# A minibinder against a DUF3828 domain-containing protein

The starting design was a 66-residue minibinder that lay across helices, a strand and a long loop of its target, a DUF3828 domain-containing protein.

Target sequence: MRKLFPLLLLATALHQPLALADCTSSPKPVAEAFYNWYLESFSNEKDPITDDLPHLQQYVTEALIGRIKKQMSSPEGLEEDYFLKTQDYMDEWLTRIKVSEPQVQGTSARESVTLGNTPDTTQIVDLLLVKDKGCWKINEVLATTDQSE

Starting binder: MRKIRILALMLPFPKDDPERKRQALERLREVIERLRERFPDVPDDRIVVIPDEFDGESVFKVMVEQ

Predicted complex (target, then binder):
């Protein structure tokens, strides 16, 4: 009978952390990482929704992706960016992302994201997050109120 | 200043249904008219319509570049 070897590689594979998105501890870092990645994609001339679905799936529930896909397939379609809730953006938003402290209730959380820092150039969205398989993920994005612009 | 760019305006693009395709093209025209009303200073040649795909669904992407 052959002797067993210690398999350090198996131990490292079992302990491989989910380093991206900080998905195990709090909704706030997840939203911060998501909106930073989302807006940075535009700076790199990429469409984060159509060009990098695997990365989107790290932050967003399968249920939300399904709802976006369903709305996109409807006669109305999507006439604005789903995650920004607007048809335009400001380059300076990438350096002006602010996420509120989350209101956590069990496996659900709510928080707002503010993009920009002046009344004329600010966009605010509300996030609904759920804890999905140990990771906080965005499950819905809502416009808070119509912006003054 | 606001930088105008239509980010993820996605409309259905039915590949193999001529009547649904005609309806989708009419919808696309209506959307472009609304974009012109909202952004009157954007020249027509800056509106770009790209056939694409999201999670297996065929779409039009509409983009405006400044």
């Amino acid at each position: 009978m052959r002797k067993l070897f210690p398999l350090l590689l198996l131990a490292t594979a079992l302990h491989q952390p989910l380093a991206l998105a900080d998905c195990t501890s709090s909704p706030k870092p997840v939203a911060e990482a998501f909106y930073n990645w989302y807006l940075e994609s535009f700076s790199n001339e990429k469409d984060p929704i159509t060009d990098d679905l695997p990365h989107l799936q790290q932050y967003v529930t399968e249920a939300l992706i399904g709802r976006i896909k369903k709305q996109m397939s409807s006669p109305e379609g999507l006439e604005e960016d789903y995650f920004l809730k607007t048809q335009d953006y400001m380059d300076e938003w990438l350096t002006r992302i602010k996420v509120s402290e989350p209101q956590v209730q069990g496996t659900s959380a709510r928080e707002s994201v503010t993009l920009g820092n002046t009344p004329d150039t600010t966009q605010i969205v509300d996030l609904l997050l759920v804890k999905d398989k140990g990771c906080w993920k965005i499950n819905e994005v809502l416009a808070t109120t119509d912006q003054s612009e | 200043m606001r930088k105008i760019r239509i980010l993820a305006l996605m409309l259905p693009f039915p590949k193999d249904d001529p009547e649904r395709k005609r309806q989708a093209l009419e919808r696309l025209r209506e959307v472009i008219e609304r974009l012109r009303e909202r952004f009157p200073d954007v020249p027509d040649d800056r509106i770009v319509v790209i056939p694409d795909e999201f999670d297996g669904e065929s779409v039009f992407k509409v983009m405006v570049e400044q």

The binder's backbone formed hydrogen bonds from Lys3, Ile6 and Met10 to target Tyr89, Gln87 and Leu78, respectively. Its Phe54 rested on a largely hydrophobic patch that included target Ile49, Leu53, Ile65 and Met72. Binder Arg27 and Arg34 formed salt bridges with target Glu79, as did binder Lys61 with target Asp47.

Every structure and effect on binding described here was computed rather than measured. Each mutant was made from, and compared with, the incumbent, the best binder so far.

## Beside the target's strand

According to the prediction, Ile4Glu made the binder worse at holding the target. Ile4 had only grazed target Asp88, and the mutant could not be placed reliably. Repulsion between the new glutamate and that aspartate was one possible cause.

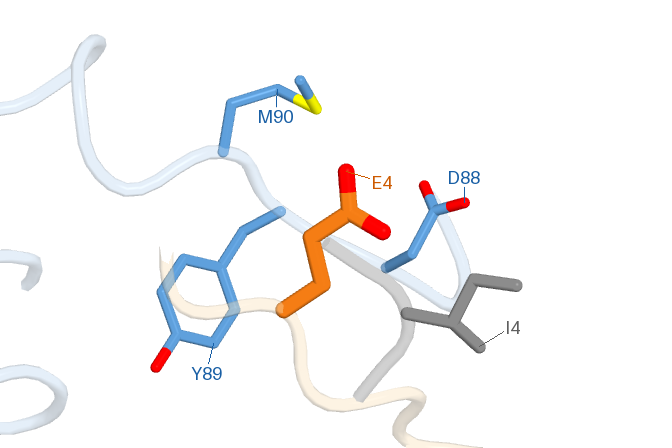
Ile4Glu near target Asp88, Tyr89 and Met90, with the old side chain in gray, the new one in orange and target residues in blue. Throughout, dashed lines are the polar contacts of just the one model drawn; a bond that most other predictions lack is treated as absent in the text.

With Phe39Ser, predicted affinity for the target decreased. The loop phenylalanine had leaned against target Gln87 and Asp88, whereas serine scarcely reached Asp88. Binder Phe54 also lost target Leu53 and Ile65, which a new salt bridge from binder Glu57 to target Lys69 apparently could not offset.

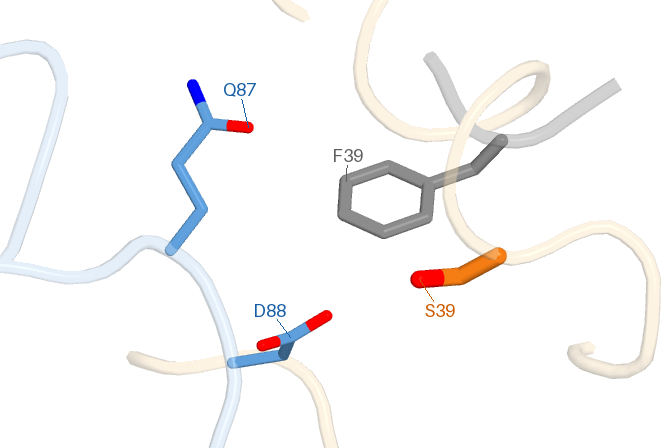
Phe39Ser beside target Gln87 and Asp88.

## Around target Asp47 and Asp81

The Glu57Asn + Lys61Arg variant was dropped, as it was predicted to bind worse. Glu57 had touched target Lys69, while Lys61 had paired with target Asp47 and hydrogen-bonded to Thr50. Arginine preserved the positive charge, but no dependable pose emerged, and neither substitution could be blamed alone.

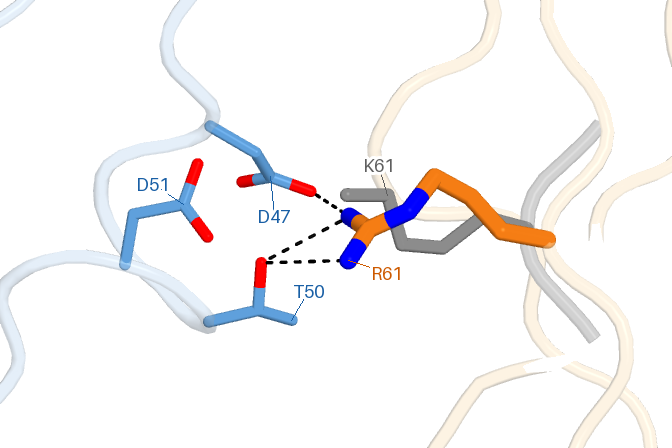
Lys61Arg with target Asp47, Thr50 and Asp51.

Ala8Leu + Arg38Met seemed to diminish modelled affinity. Ala8 had sat against target Asp81, and Arg38 had hydrogen-bonded to target Gln87. The mutant's placement was uncertain, but leucine may have crowded a polar site, and methionine could not replace arginine as a hydrogen-bond donor.

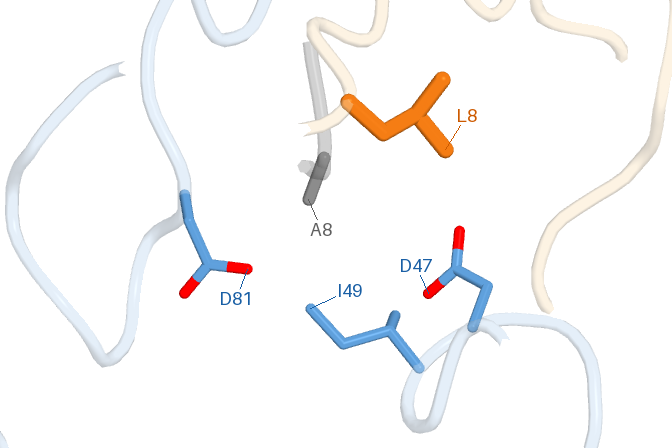
Ala8Leu with target Asp47, Ile49 and Asp81.

## The helical patch and the adjoining loop

Due to Pro12Met + Asp55Trp, the predicted interaction was reinforced, and this mutant became the incumbent. Pro12 had touched only target Ser73. Methionine also reached target Lys69 and Met72 and made a backbone hydrogen bond with Met72, plausibly using the amide hydrogen that proline lacks. In its binder loop, Trp55 gave up aspartate's salt bridge and hydrogen bond to target Lys69, but stayed against Leu53 and Lys69 and added Ile65, a setting suited to a large ring. Either substitution, or both, could have supplied the gain.

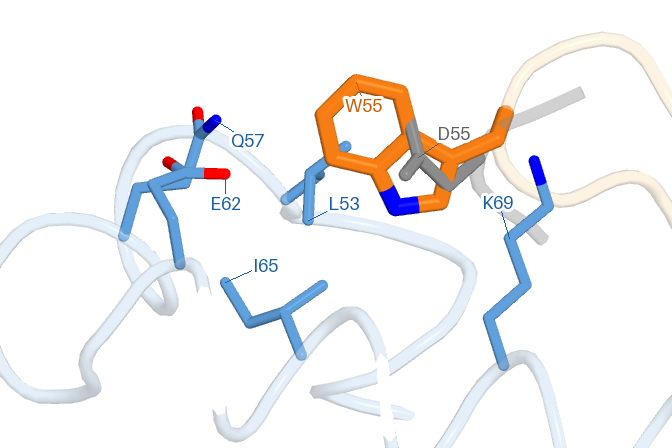
Asp55Trp among target Leu53, Gln57, Glu62, Ile65 and Lys69.

By the prediction, Leu9Ile left the binder much worse at holding the target. Isoleucine kept leucine's contact with target Gly77 and added Glu79, while binder Arg5 lost target Phe42. These modest shifts did not explain so large a drop.

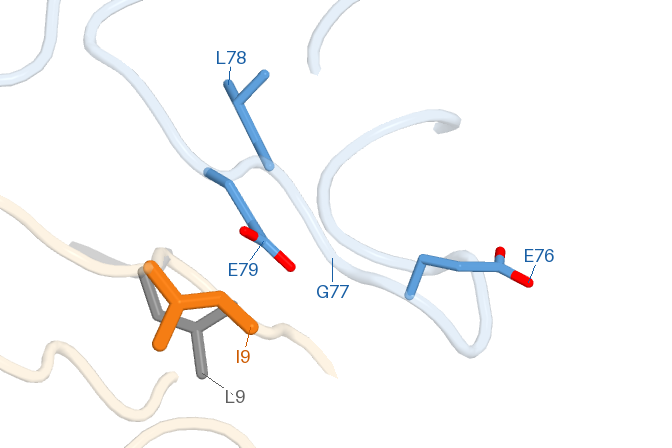
Leu9Ile beside target Glu76, Gly77, Leu78 and Glu79.

## Facing target Phe42 and Asp47

With Arg5Tyr + Lys61His, expected affinity fell sharply. Tyr5 retained the backbone hydrogen bond to target Tyr89 but lay against that residue instead of Phe42. His61 hydrogen-bonded to target Asp47, without lysine's salt bridge or its bond to Thr50. Histidine is mostly neutral, so both substitutions removed positive charge near an acidic surface, a possible reason for the loss.

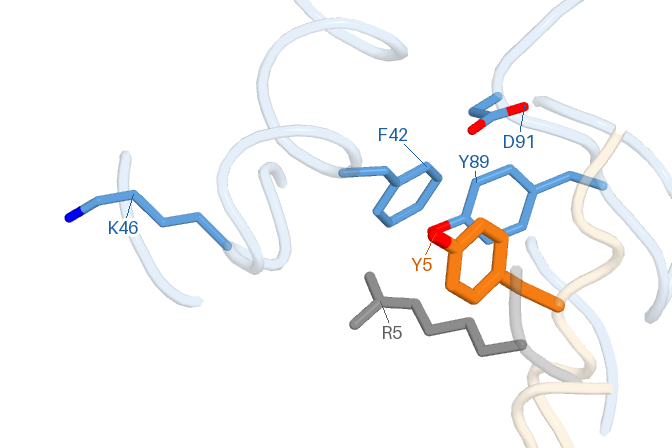
Arg5Tyr with target Phe42, Lys46, Tyr89 and Asp91.

The Leu7Tyr variant was a keeper, predicted to bind better, and became the incumbent. Leucine had touched target Asp81 and made a backbone hydrogen bond with Gln87; tyrosine lay against target Asp47 instead. Nearby, binder Arg2 gained backbone hydrogen bonding to target Asp91 and binder Ile6 reached target Phe42, while binder Arg5 lost its hold on target Phe42 and Tyr89. The benefit may have come from reseating this whole stretch.

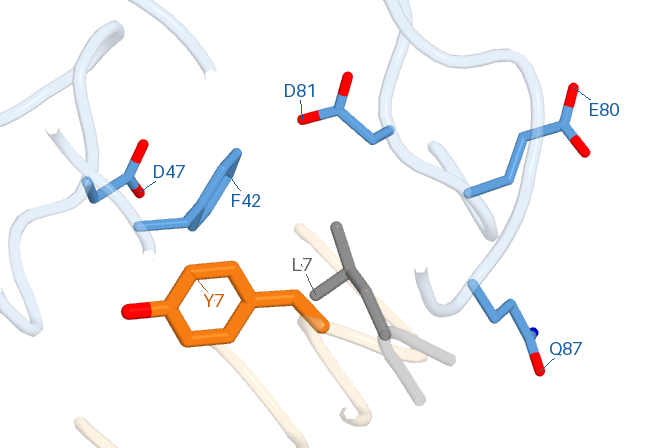
Leu7Tyr among target Phe42, Asp47, Glu80, Asp81 and Gln87.

Due to Tyr7Arg + Met10Gln, the modelled interaction was badly undermined. Tyr7 had rested on target Asp47, while Met10 had met target Met72 and bonded to the backbone of Leu78. The mutant had no trustworthy pose. Polar glutamine may have suited target Met72 poorly, though its effect could not be separated from the arginine's.

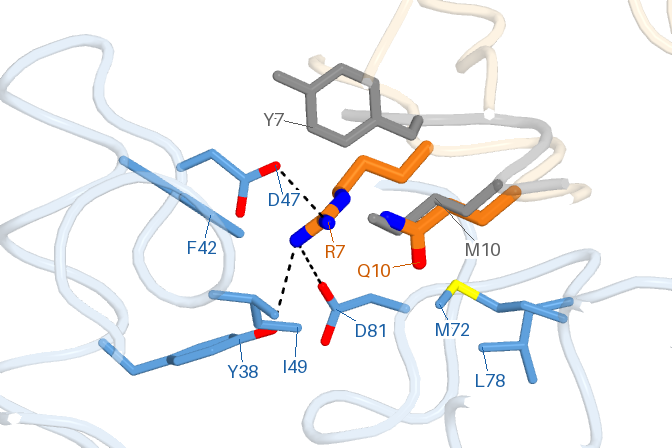
Tyr7Arg + Met10Gln with target residues including Phe42, Asp47, Met72 and Leu78.

## Around target Thr50 and Met72

The prediction had Glu57Tyr + Lys61Arg making the binder far worse at holding the target. Position 57 traded a faint contact with target Lys69 for one with Ser73. Arg61 kept the salt bridge to target Asp47 but lost Thr50, and binder Phe54 came away from target Ile49 and Met72. Preserving the charge at position 61 was evidently not enough in this pairing.

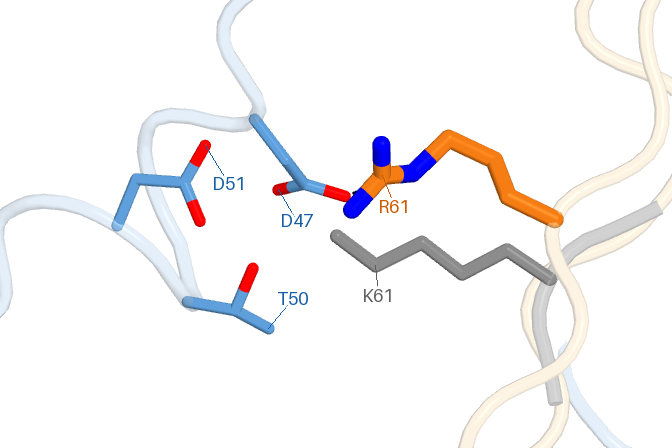
Lys61Arg beside target Asp47, Thr50 and Asp51.

With Met10Val + Phe54Leu, predicted affinity increased, and both substitutions were carried forward. Val10 preserved the contact with target Met72 and the backbone bond to Leu78. Leu54 still met target Ile49, Thr50 and Met72, though no longer Leu53, and binder Trp55 now reached target Ile49. Valine suits strands, and the smaller leucine may have made room for the tryptophan, but neither was tested alone.

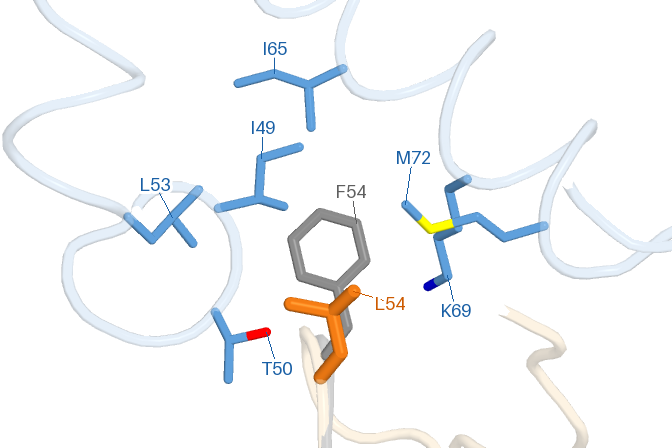
Phe54Leu among target Ile49, Thr50, Leu53, Ile65, Lys69 and Met72.

## The binder's first and second strands

The Ile4Trp + Met12Trp variant was discarded, with far weaker predicted binding. In the incumbent, Ile4 had touched target Tyr89 and Asp91, and Met12 target Lys69 and Met72, each also making a backbone hydrogen bond. No convincing pose was found, perhaps because bulky rings kept the backbones from approaching closely.

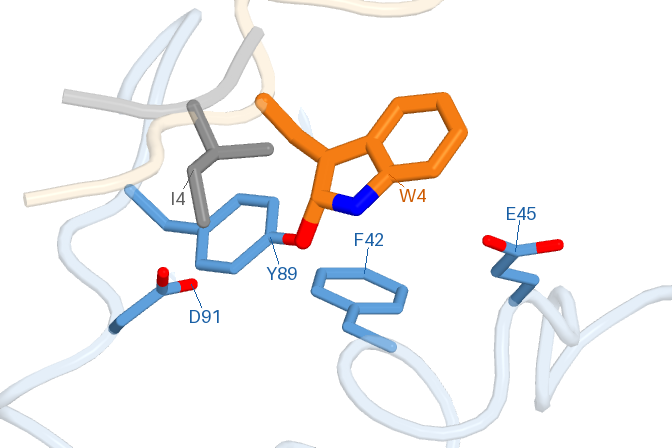
Ile4Trp with target Phe42, Glu45, Tyr89 and Asp91.

Leu11Ile + Lys61Glu appeared to diminish computed affinity greatly. Either side chain at position 11 only skimmed the target around Met72 and Gly77. Glu61, however, replaced lysine's bonds to target Asp47 and Thr50 with a negative charge beside Asp47. Repulsion was the likelier explanation, although the isoleucine could have contributed.

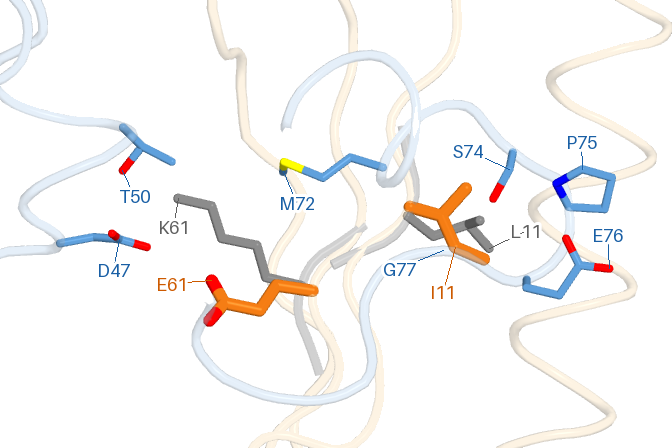
Leu11Ile + Lys61Glu with target residues including Asp47, Thr50, Met72 and Gly77.

## The target's long loop and neighboring helices

Owing to Arg27Ser + Trp55Met, the predicted interaction was severely weakened. From the binder's helix, Arg27 had bonded to the backbone of target Glu76 and paired with Glu79; serine merely brushed target Pro75. Trp55 had spanned target Ile49, Leu53, Ile65, Ile68 and Lys69, of which methionine kept only Leu53. A polar anchor and broad hydrophobic cover were thus lost together.

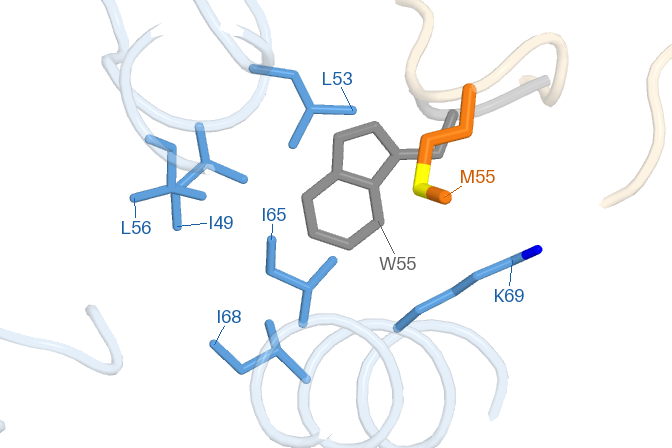
Trp55Met among target Ile49, Leu53, Leu56, Ile65, Ile68 and Lys69.

According to the prediction, Ala8Pro made the binder much worse at holding the target. Both residues made only glancing contact with target Leu78, Glu79, Glu80 and Gln87, so the contacts offered no explanation. Proline's constrained backbone and missing amide hydrogen may have disturbed the binder's second strand.

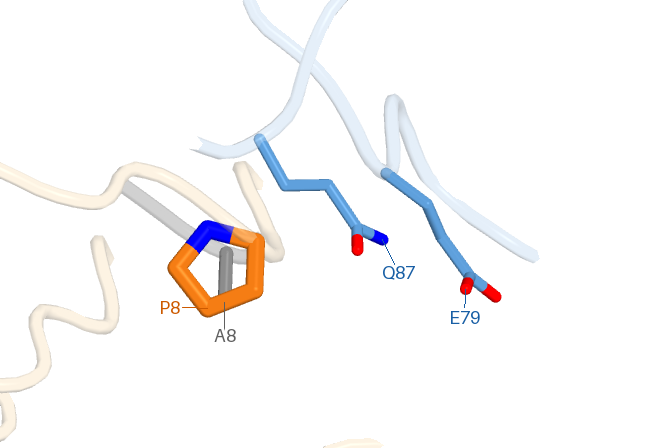
Ala8Pro near target Glu79 and Gln87.

With Arg5Thr + Leu11Phe, modelled affinity dropped steeply. Position 5 stayed loosely beside target Gln87 and Asp88, while position 11 lost its light touch on target Pro75 and Glu76. Binder Arg20 and Arg27 also lost hydrogen bonds to the backbone of target Ser73 and Glu76. The damage may therefore have been indirect, despite a new salt bridge from binder Arg38 to target Glu79.

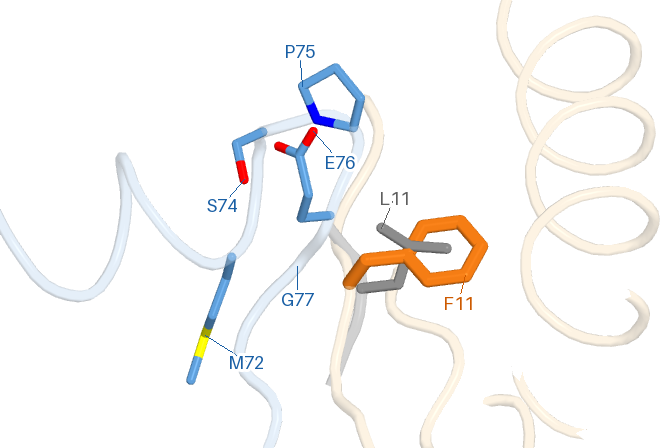
Leu11Phe beside target Met72, Ser74, Pro75, Glu76 and Gly77.

The Tyr7Gln + Met12Phe variant was set aside, being predicted to bind far worse. Gln7 hydrogen-bonded to target Gln87, which the incumbent's tyrosine had only grazed. Phe12 kept the backbone bond to target Met72 but exchanged Lys69 for Ser73, and binder Met1 lost target Met90, Glu92 and Thr121. Local hydrogen bonds apparently did not repay the wider changes.

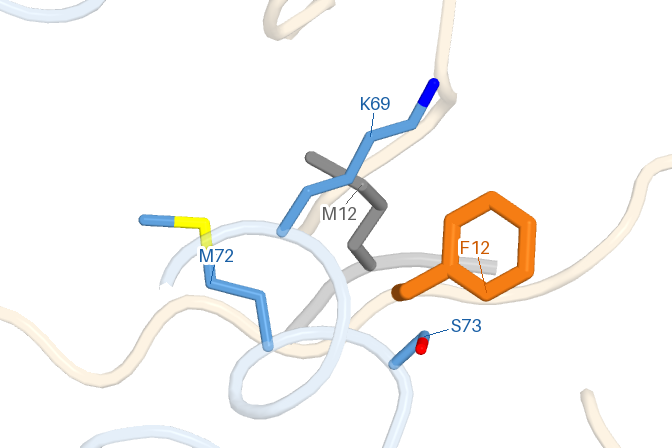
Met12Phe with target Lys69, Met72 and Ser73.

Asp52Asn + Leu54Gln seemed to lower predicted affinity. Asp52 had hardly reached target Thr50, and asparagine made no lasting contact. Gln54 kept target Thr50 but lost Ile49 and Met72, while binder Trp55 and Glu57 lost target Ile65 and Lys69, respectively. A polar amide was probably a poor match for this hydrophobic patch, though it was not tried alone.

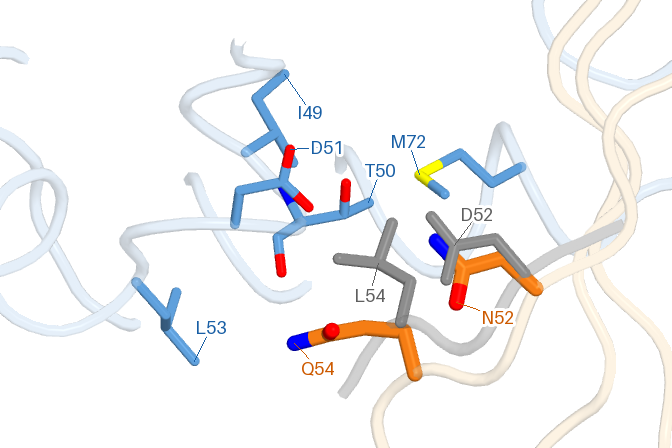
Asp52Asn + Leu54Gln with target Ile49, Thr50, Asp51, Leu53 and Met72.

## The binder's N-terminal segment

Due to Ile6Phe, the computed interaction was strongly undermined. Ile6 had nestled among target Phe42, Asp81, Gln87, Asp88 and Tyr89, with a backbone hydrogen bond to Gln87. Phenylalanine lost that bond and touched only target Gln87 and Asp88. Binder Met1 and Arg2 lost contacts too, suggesting that the ring did not fit and displaced the segment.

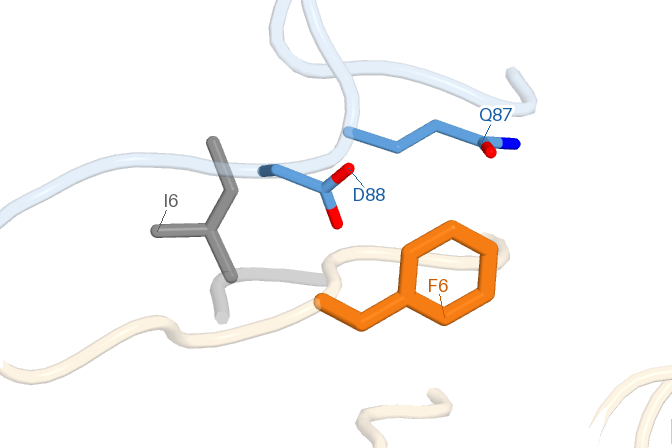
Ile6Phe beside target Gln87 and Asp88, with the old binder laid onto the new pose.

## The interface as a whole

The best design combined Leu7Tyr + Met10Val + Pro12Met + Phe54Leu + Asp55Trp. It was predicted to bind far better than the starting design, and its interface was modelled with confidence.

Final binder: MRKIRIYALVLMFPKDDPERKRQALERLREVIERLRERFPDVPDDRIVVIPDELWGESVFKVMVEQ

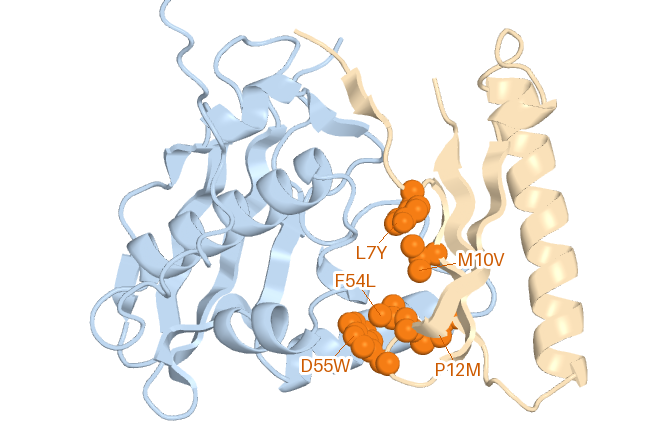
The final complex, with the target in pale blue, the binder in pale orange and side chains that differ from the start as orange spheres.

The predictions favored a binder whose backbone paired with the target's, through positions 2, 4, 6, 10 and 12 to target Asp91, Tyr89, Gln87, Leu78 and Met72, respectively. The preferred side chains along this stretch were mostly nonpolar and moderate in size: isoleucine at 4 and 6, leucine at 9, valine at 10 and methionine at 12, with tyrosine at 7. Over the target's helical patch, they favored binder Leu54 beside the broad ring of Trp55. The acidic surroundings were best met by positive charge, with binder Arg27 and Arg34 facing target Glu79, and binder Lys61 facing target Asp47 and Thr50.

The predictions argued against glutamate at binder position 4, phenylalanine at 6, proline at 8, isoleucine at 9 and serine at 39, each tested alone. Less certainly, because the substitutions came in pairs, they disfavored aromatic rings at 12, glutamine at 10 or 54, smaller side chains at 27 and 55, and every replacement tried for Lys61.